A histidine flanked by methionines marked the binding site on the target, a copper(I)-binding protein from the Rhizobium/Agrobacterium group. A helical minibinder of 66 residues was varied against it. All structures were computed, and each outcome was inferred from how a predicted interface was rated, not from measurement.

Target sequence: MKRFLALVVCTAFALPVLPEGPAFSQGMAAGGKMNMDMGGSAPTGSAEVTAGTLVISKAYAKAMLPGQPVGGAYLTITNNGKADDELMSVSSPVAGAVELHEMAMQGEVMKMRKLDKGIAIPAGKSVELSPGGLHMMFTKVKQPFKQGETVAVTLTFAKAGNVEIALPVSGLSPK

Starting binder: QSFESPEEFIKYLKKNYPEDFEIAKELNPDLVFVLKYIAEESKSPEEALEKALEFLKAAREAYESQ

Here is the predicted structure of the unmutated complex.
Amino acid sequence: MKRFLALVVCTAFALPVLPEGPAFSQGMAAGGKMNMDMGGSAPTGSAEVTAGTLVISKAYAKAMLPGQPVGGAYLTITNNGKADDELMSVSSPVAGAVELHEMAMQGEVMKMRKLDKGIAIPAGKSVELSPGGLHMMFTKVKQPFKQGETVAVTLTFAKAGNVEIALPVSGLSPK
Amino acid sequence: QSFESPEEFIKYLKKNYPEDFEIAKELNPDLVFVLKYIAEESKSPEEALEKALEFLKAAREAYESQ
């Protein structure tokens, strides 16, 4: 049966007849790469955050220009599970509110619509929040977002619950 | 000057300040949504225009310093 392979692994690393080190070392390398070396390098993106069957990736906030009244943030949510979930709300200690919005063309006009019921995350699908599409809008921001800082957010999912992430703030494009 | 909608406000800015508008759009792909927020939250067309021009000026200065 398929369970026999799990029984052989019950003695960890001890495949008694095959002492060939390369196969075992590959697993350890993968596990060790997830630690947080956030202090030395300037990463171009965020680390992935896993919450149950959800994977949150490509998360960032955009640096705010002087006089900019609202902030924007973006990410991708991948549901690797068998059940649908829903991003119901977002909050942040750095803003009075975080709203979920959709921008879409309606005829010749770009319309911005607030998503009061949240965003569906269907089983086996990825949902992208990106500029010009679905996004997080931060209102009543306490201090402008600056490149090199992070923005803390709490994502509230219907099934996965609360997921806390830190959004790296991306800078302005070079000339 | 008066505007019947946020969309007319944005068209006015693009027509009358085209270089600043394009610079700001390059720096902030969500420029339209920032400008719509300014239009909706301002108490008067004069206030909306003042805030939008300050934002466009800040964008030009940021672009030229980088």

The binder's third helix supplied most of the starting interface. Its Asp30 hydrogen-bonded to target Tyr74, its Phe33 lay among target Val70, Met103, Met112, His135 and Met137, and its Tyr37 covered target Pro69, Val70 and Thr139.

Trial 1, L27F+D30G+A58V, came out about level with the starting design in the prediction. Phe27 settled against target Leu65 and Leu172, Gly30 gave up the hydrogen bond to target Tyr74, and Val58 still met target Pro66. The binder shifted, and the new nonpolar contact may have offset the lost bond. The start remained the running best.

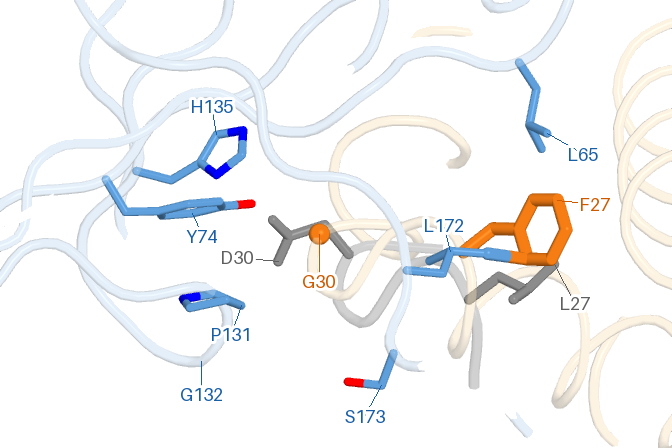
L27F and D30G near target Leu65, Tyr74 and Leu172, with old side chains gray, new ones orange and target residues blue. Dashes in these pictures mark polar contacts in a single prediction; some don't hold up in repeat predictions, and the text doesn't count them.

Trial 2, E7R+D30S+E64R, came out behind. The mutations replaced acidic side chains, including those contacting target Val109 and Tyr74, but the variant could not be placed reliably, leaving the cause open.

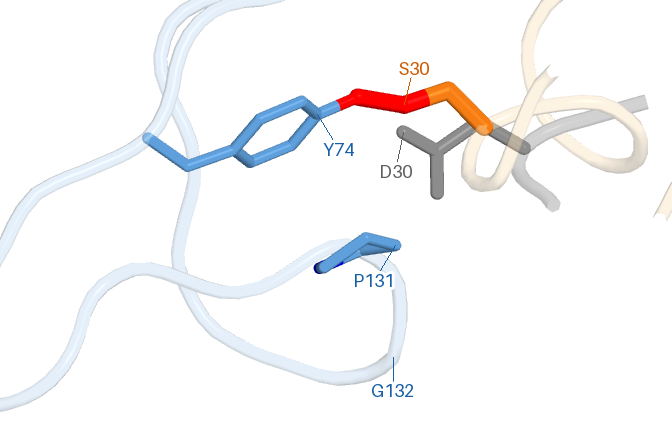
D30S beside target Tyr74, Pro131 and Gly132.

With L27R+F33L+Y37R, trial 3 fell far behind, and its placement was uncertain. Removing the aromatic rings that had covered the target's methionines and Pro69, while adding charge near nonpolar surface, was a plausible cause.

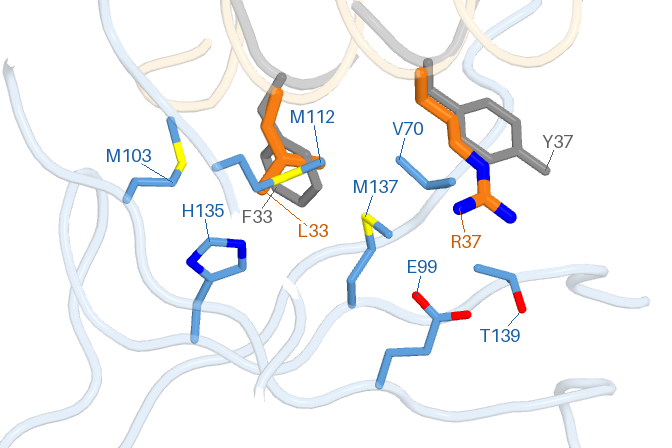
F33L and Y37R with target Val70, Met112, Met137 and Thr139.

Trial 4, N28Y+P29W+V34T, finished behind, without a dependable binding mode. It put bulky rings where the binder had met target Gln68 and Pro131, and a hydroxyl where it had met target Pro69. Any of these could have disturbed the fit.

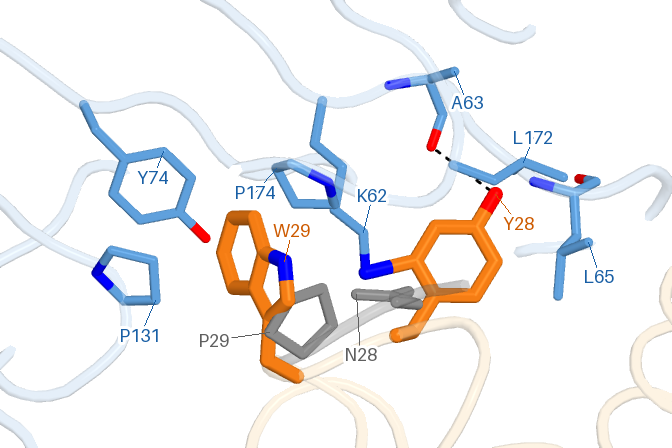
N28Y and P29W near target Lys62, Tyr74 and Pro131.

F33Y+K36G+S65K, in trial 5, made little difference and was not kept. Tyr33 hydrogen-bonded to the backbone of target Gly72 but left target Met103 and Met112, perhaps an even exchange. Gly36 only grazed the target, and Lys65 stayed clear.

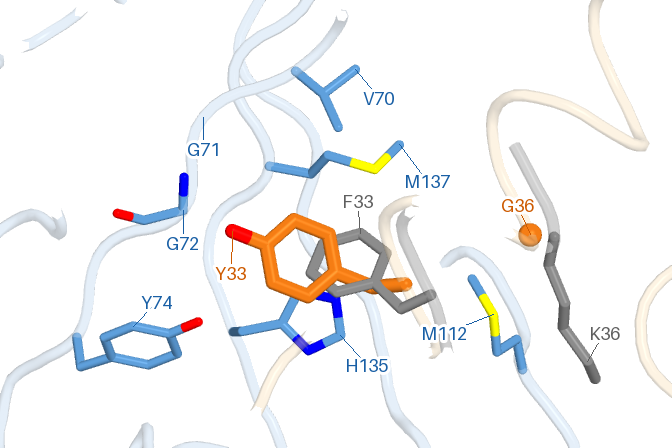
F33Y and K36G with target Gly72, Met112 and His135.

Trial 6, L31Y+S42A+K57R, came out far ahead in the prediction and became the running best. Leu31 had made no lasting contact, whereas Tyr31 reached target Leu65. The binder shifted, its Asp30 gaining a hydrogen bond to target His135, its Asn28 one to Tyr74, and its Pro29 a contact with Gly132. Ala42 and Arg57 stayed off the target, making the tyrosine the likeliest contributor, although it was not tested alone.

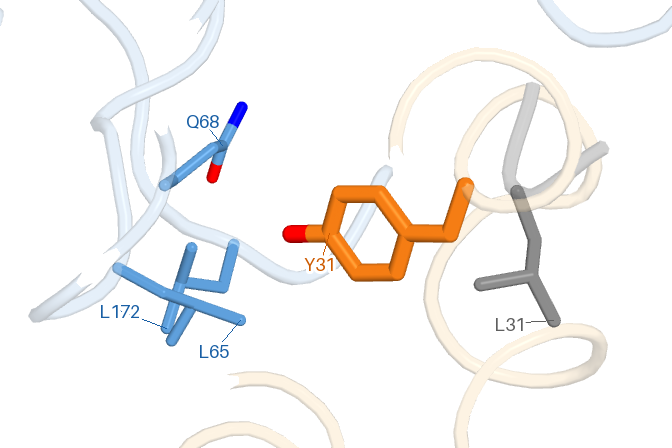
L31Y near target Leu65, Gln68 and Leu172, with the old binder laid onto the new pose.

Trial 7, E4D+F33L+S44D, dropped far behind. Only position 33 touched the target, where leucine exchanged the ring's contacts with His101 and Met103 for Val70, His135 and Met137. The binder moved, and its Pro29 and Asp30 lost their hold on target Gly132, suggesting that leucine unsettled the neighbouring contacts.

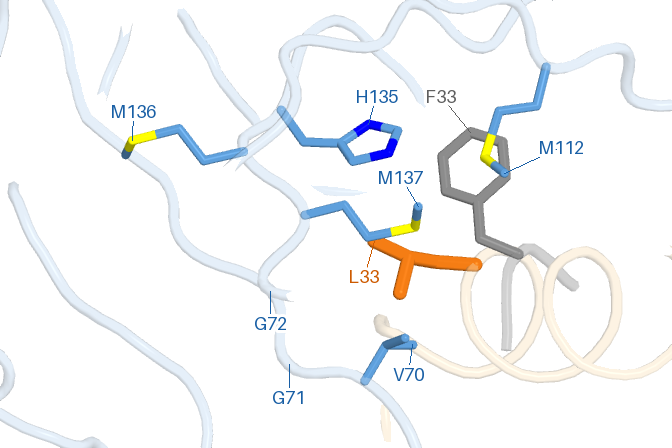
F33L among target Val70, Met112, His135 and Met137.

In trial 8, S2N+F3Q+D30N came out behind. Asn30 kept the aspartate's hydrogen bonds to target Tyr74, His135 and the Gly132 backbone, though it left Met103. The missing charge may have mattered, as may the loss of binder Phe3 away from the interface.

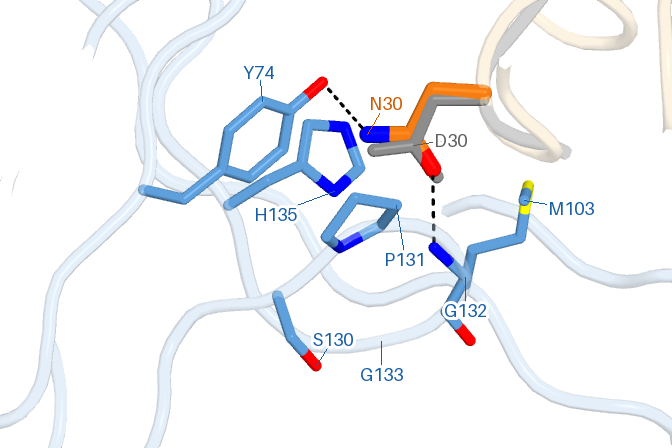
D30N with target Tyr74, Gly132 and His135.

Trial 9, K14R+F33A+A39G, moved ahead and became the running best. Ala33 kept the contact with target Met112 but gave up His101 and Met103. Arg14 brushed target Glu108, and Gly39 made no contact. The contacts did not explain the gain, but a large side chain at binder position 33 appeared dispensable.

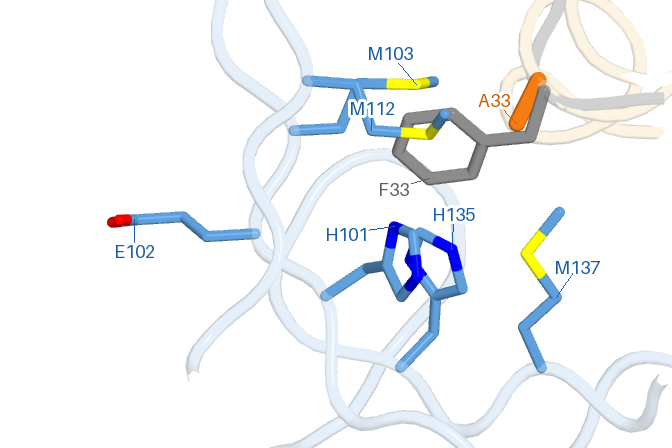
F33A near target His101, Met103 and Met112.

N28Y+K36E+F55M left trial 10 far behind. Tyr28 gained hydrogen bonds to target Gln68 and the Gly72 backbone, and Glu36 gained one to the Met112 backbone. However, Met55 lost the phenylalanine's contact with target Leu65, and binder Pro29 left target Gly132. The added bonds apparently could not make up for the lost packing.

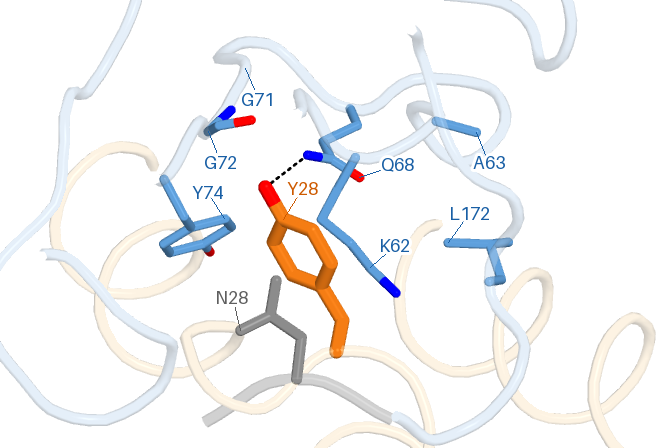
N28Y with target Lys62, Gln68 and Gly72.

Trial 11, D30E+Y37K+A62E, came out far behind and gave no trustworthy placement. The longer Glu30 may have fitted the aspartate's hydrogen-bonding partners poorly, and Lys37 offered no ring to cover target Pro69 and Val70.

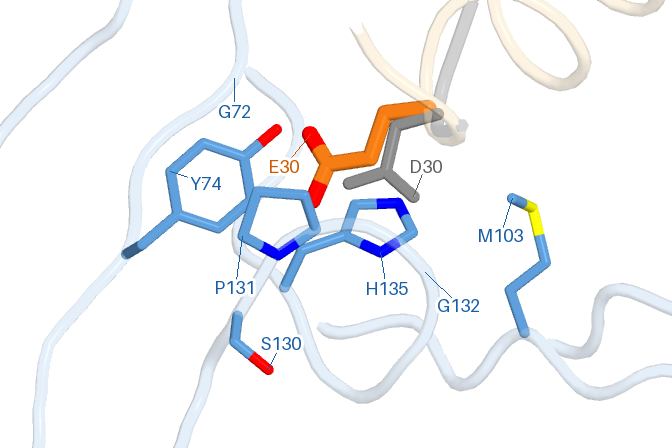
D30E near target Tyr74, Gly132 and His135, with the variant laid onto the earlier design's pose.

For trial 12, N28G+A33L+Q66M, the prediction fell far behind. Leu33 reached beyond target Met112 to Met103, His135 and Met137, Met66 touched target Pro174, and Gly28 made little contact. Binder Asp30 gained a salt bridge to target Lys62 but lost its bond to the Gly132 backbone and its packing against His135. Leucine may again have displaced it.

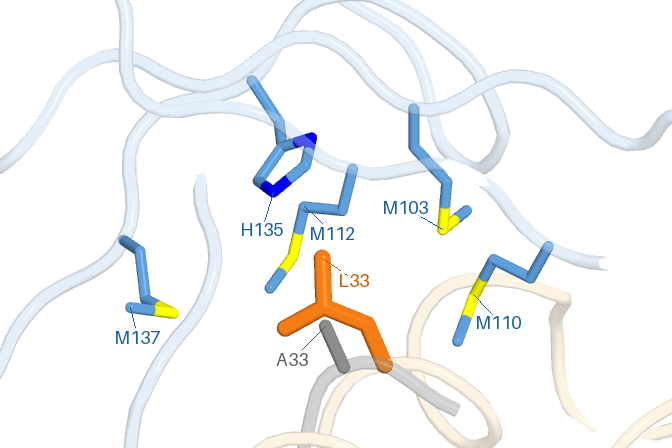
A33L among target Met103, Met112, His135 and Met137.

Trial 13, E26K+Y31N+A58T, ended behind. Asn31 scarcely reached target Leu65, which the tyrosine had covered, and Lys26 made no lasting contact. The binder shifted, and although its Thr58 and Leu27 now met target Leu65, they seemed not to replace the ring.

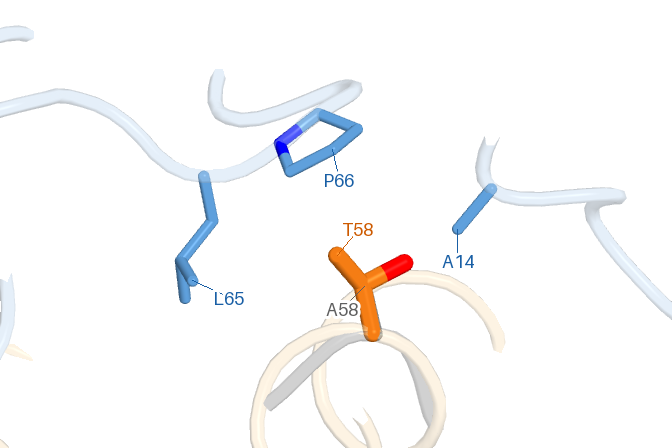
A58T beside target Leu65 and Pro66, with the old binder laid onto the new pose.

D30N+Y31A+V34F put trial 14 far behind. Ala31 lost target Leu65, Asn30 lost the hydrogen bond to target His135, and Phe34 reached only the residues valine had already met. Binder Glu7 formed a salt bridge with target Lys111, but the losses at positions 30 and 31 probably outweighed it.

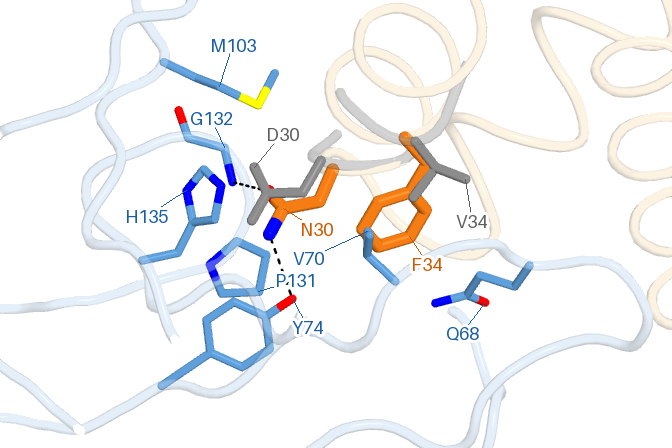
D30N and V34F with target Gln68, Val70, Tyr74 and His135.

Trial 15, E26V+Y37F+E41G, came out behind. Phe37 still covered target Pro69 and Val70 but no longer reached Thr139, hinting at a role for the tyrosine hydroxyl. Val26 and Gly41 lost only marginal contacts, though glycine may also have loosened the helix.

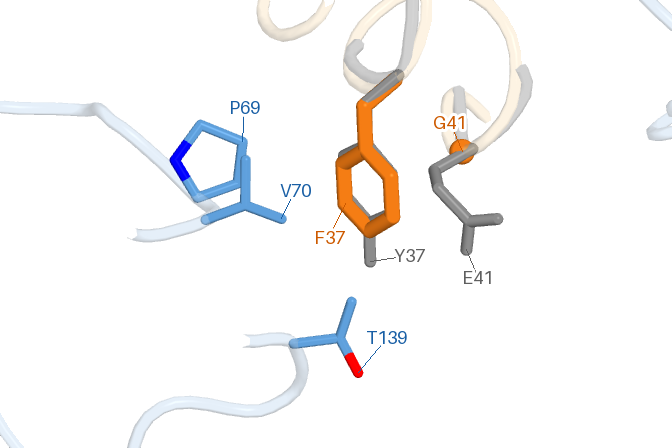
Y37F and E41G near target Pro69, Val70 and Thr139, with the old binder laid onto the new pose.

In trial 16, I10V+K36L+E41Q came out ahead and was adopted as the running best. Leu36 rested against target Met112, which lysine had only skimmed, while Val10 and Gln41 stayed clear. Binder Val32 also met target Met103, and binder Glu7 regained target Val109. A nonpolar side chain plausibly suited the methionine surface better than a charged one.

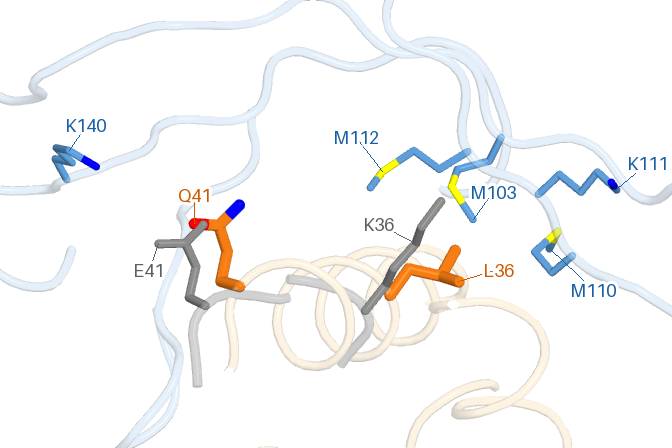
K36L and E41Q with target Met103, Met112 and Lys140.

Trial 17, K11L+K15R+A58T, finished about even and was not carried forward. Leu11 met target Glu108 and Val109, Arg15 formed a salt bridge with Glu108, and Thr58 added target Leu65 to its Pro66 contact. These additions at the rim brought no evident benefit.

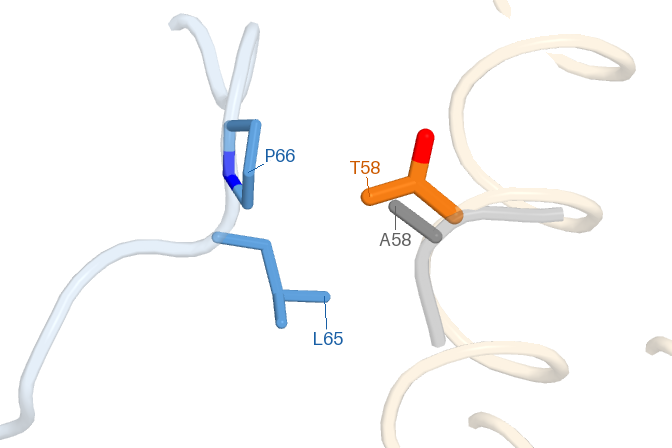
A58T next to target Leu65 and Pro66.

Trial 18, E7S+A33L+V34I, came out far behind. Ser7 largely withdrew from target Val109, and Ile34 kept the valine's partners. Leu33 extended to target His135 while binder Val32 lost target Met103, consistent with an awkward fit for leucine.

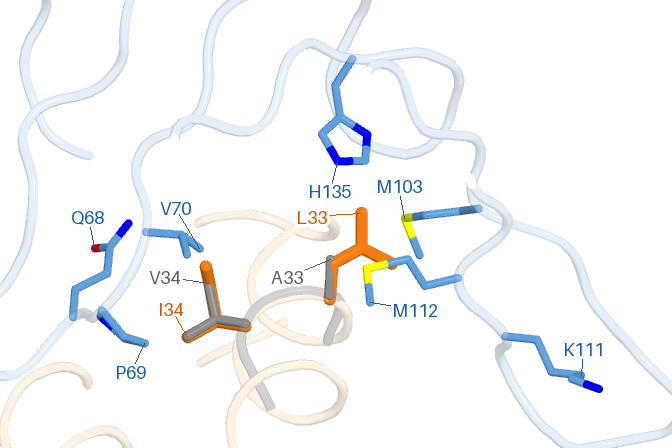
A33L and V34I with target Pro69, Met103, Met112 and His135.

The best design overall was that of trial 16, carrying I10V+K14R+L31Y+F33A+K36L+A39G+S42A+K57R together with E41Q. It came out far ahead of the start, with a confidently predicted interface in which binder Arg14 also hydrogen-bonded to the backbone of target Glu108.

Final binder: QSFESPEEFVKYLRKNYPEDFEIAKELNPDYVAVLLYIGEQAKSPEEALEKALEFLRAAREAYESQ

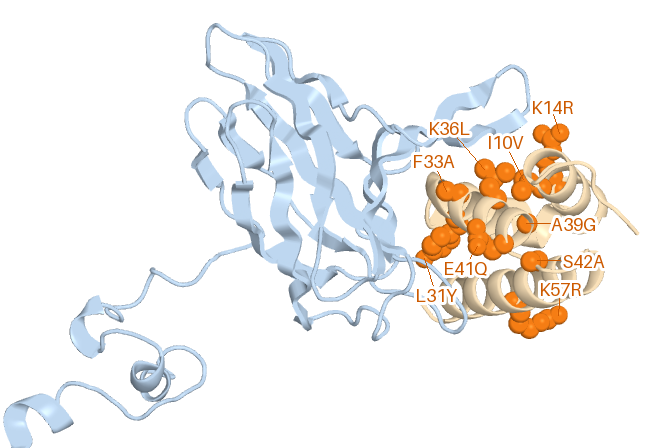
The whole final complex, with the target pale blue, the binder pale orange and side chains that differ from the start as orange spheres.

The predictions favored a binder whose third helix combined a polar anchor with nonpolar packing, although grouped mutations made each assignment an inference. The anchor was Asp30, bonded to target Tyr74, His135 and the Gly132 backbone, with binder Pro29 against target Pro131 and Gly132. Glycine at position 30 was tolerated in a variant of the starting design, but variants with serine, asparagine or glutamate fell behind. Aromatic binder residues Tyr31 and Phe55 suited target Leu65, while binder Val34, Tyr37 and Ile38 covered target Pro69, with Tyr37 also reaching Thr139. The target's Met103 and Met112 were best matched by binder Val32, Ala33 and Leu36.

The predictions argued against leucine at binder position 33, where every such variant fell far behind even though aromatic rings were tolerated earlier. They also disfavored variants with a small side chain at position 31, a positive charge at 37, or a replacement for binder Asn28 or Val34. Extra hydrogen bonds and salt bridges did not rescue designs that had lost central contacts.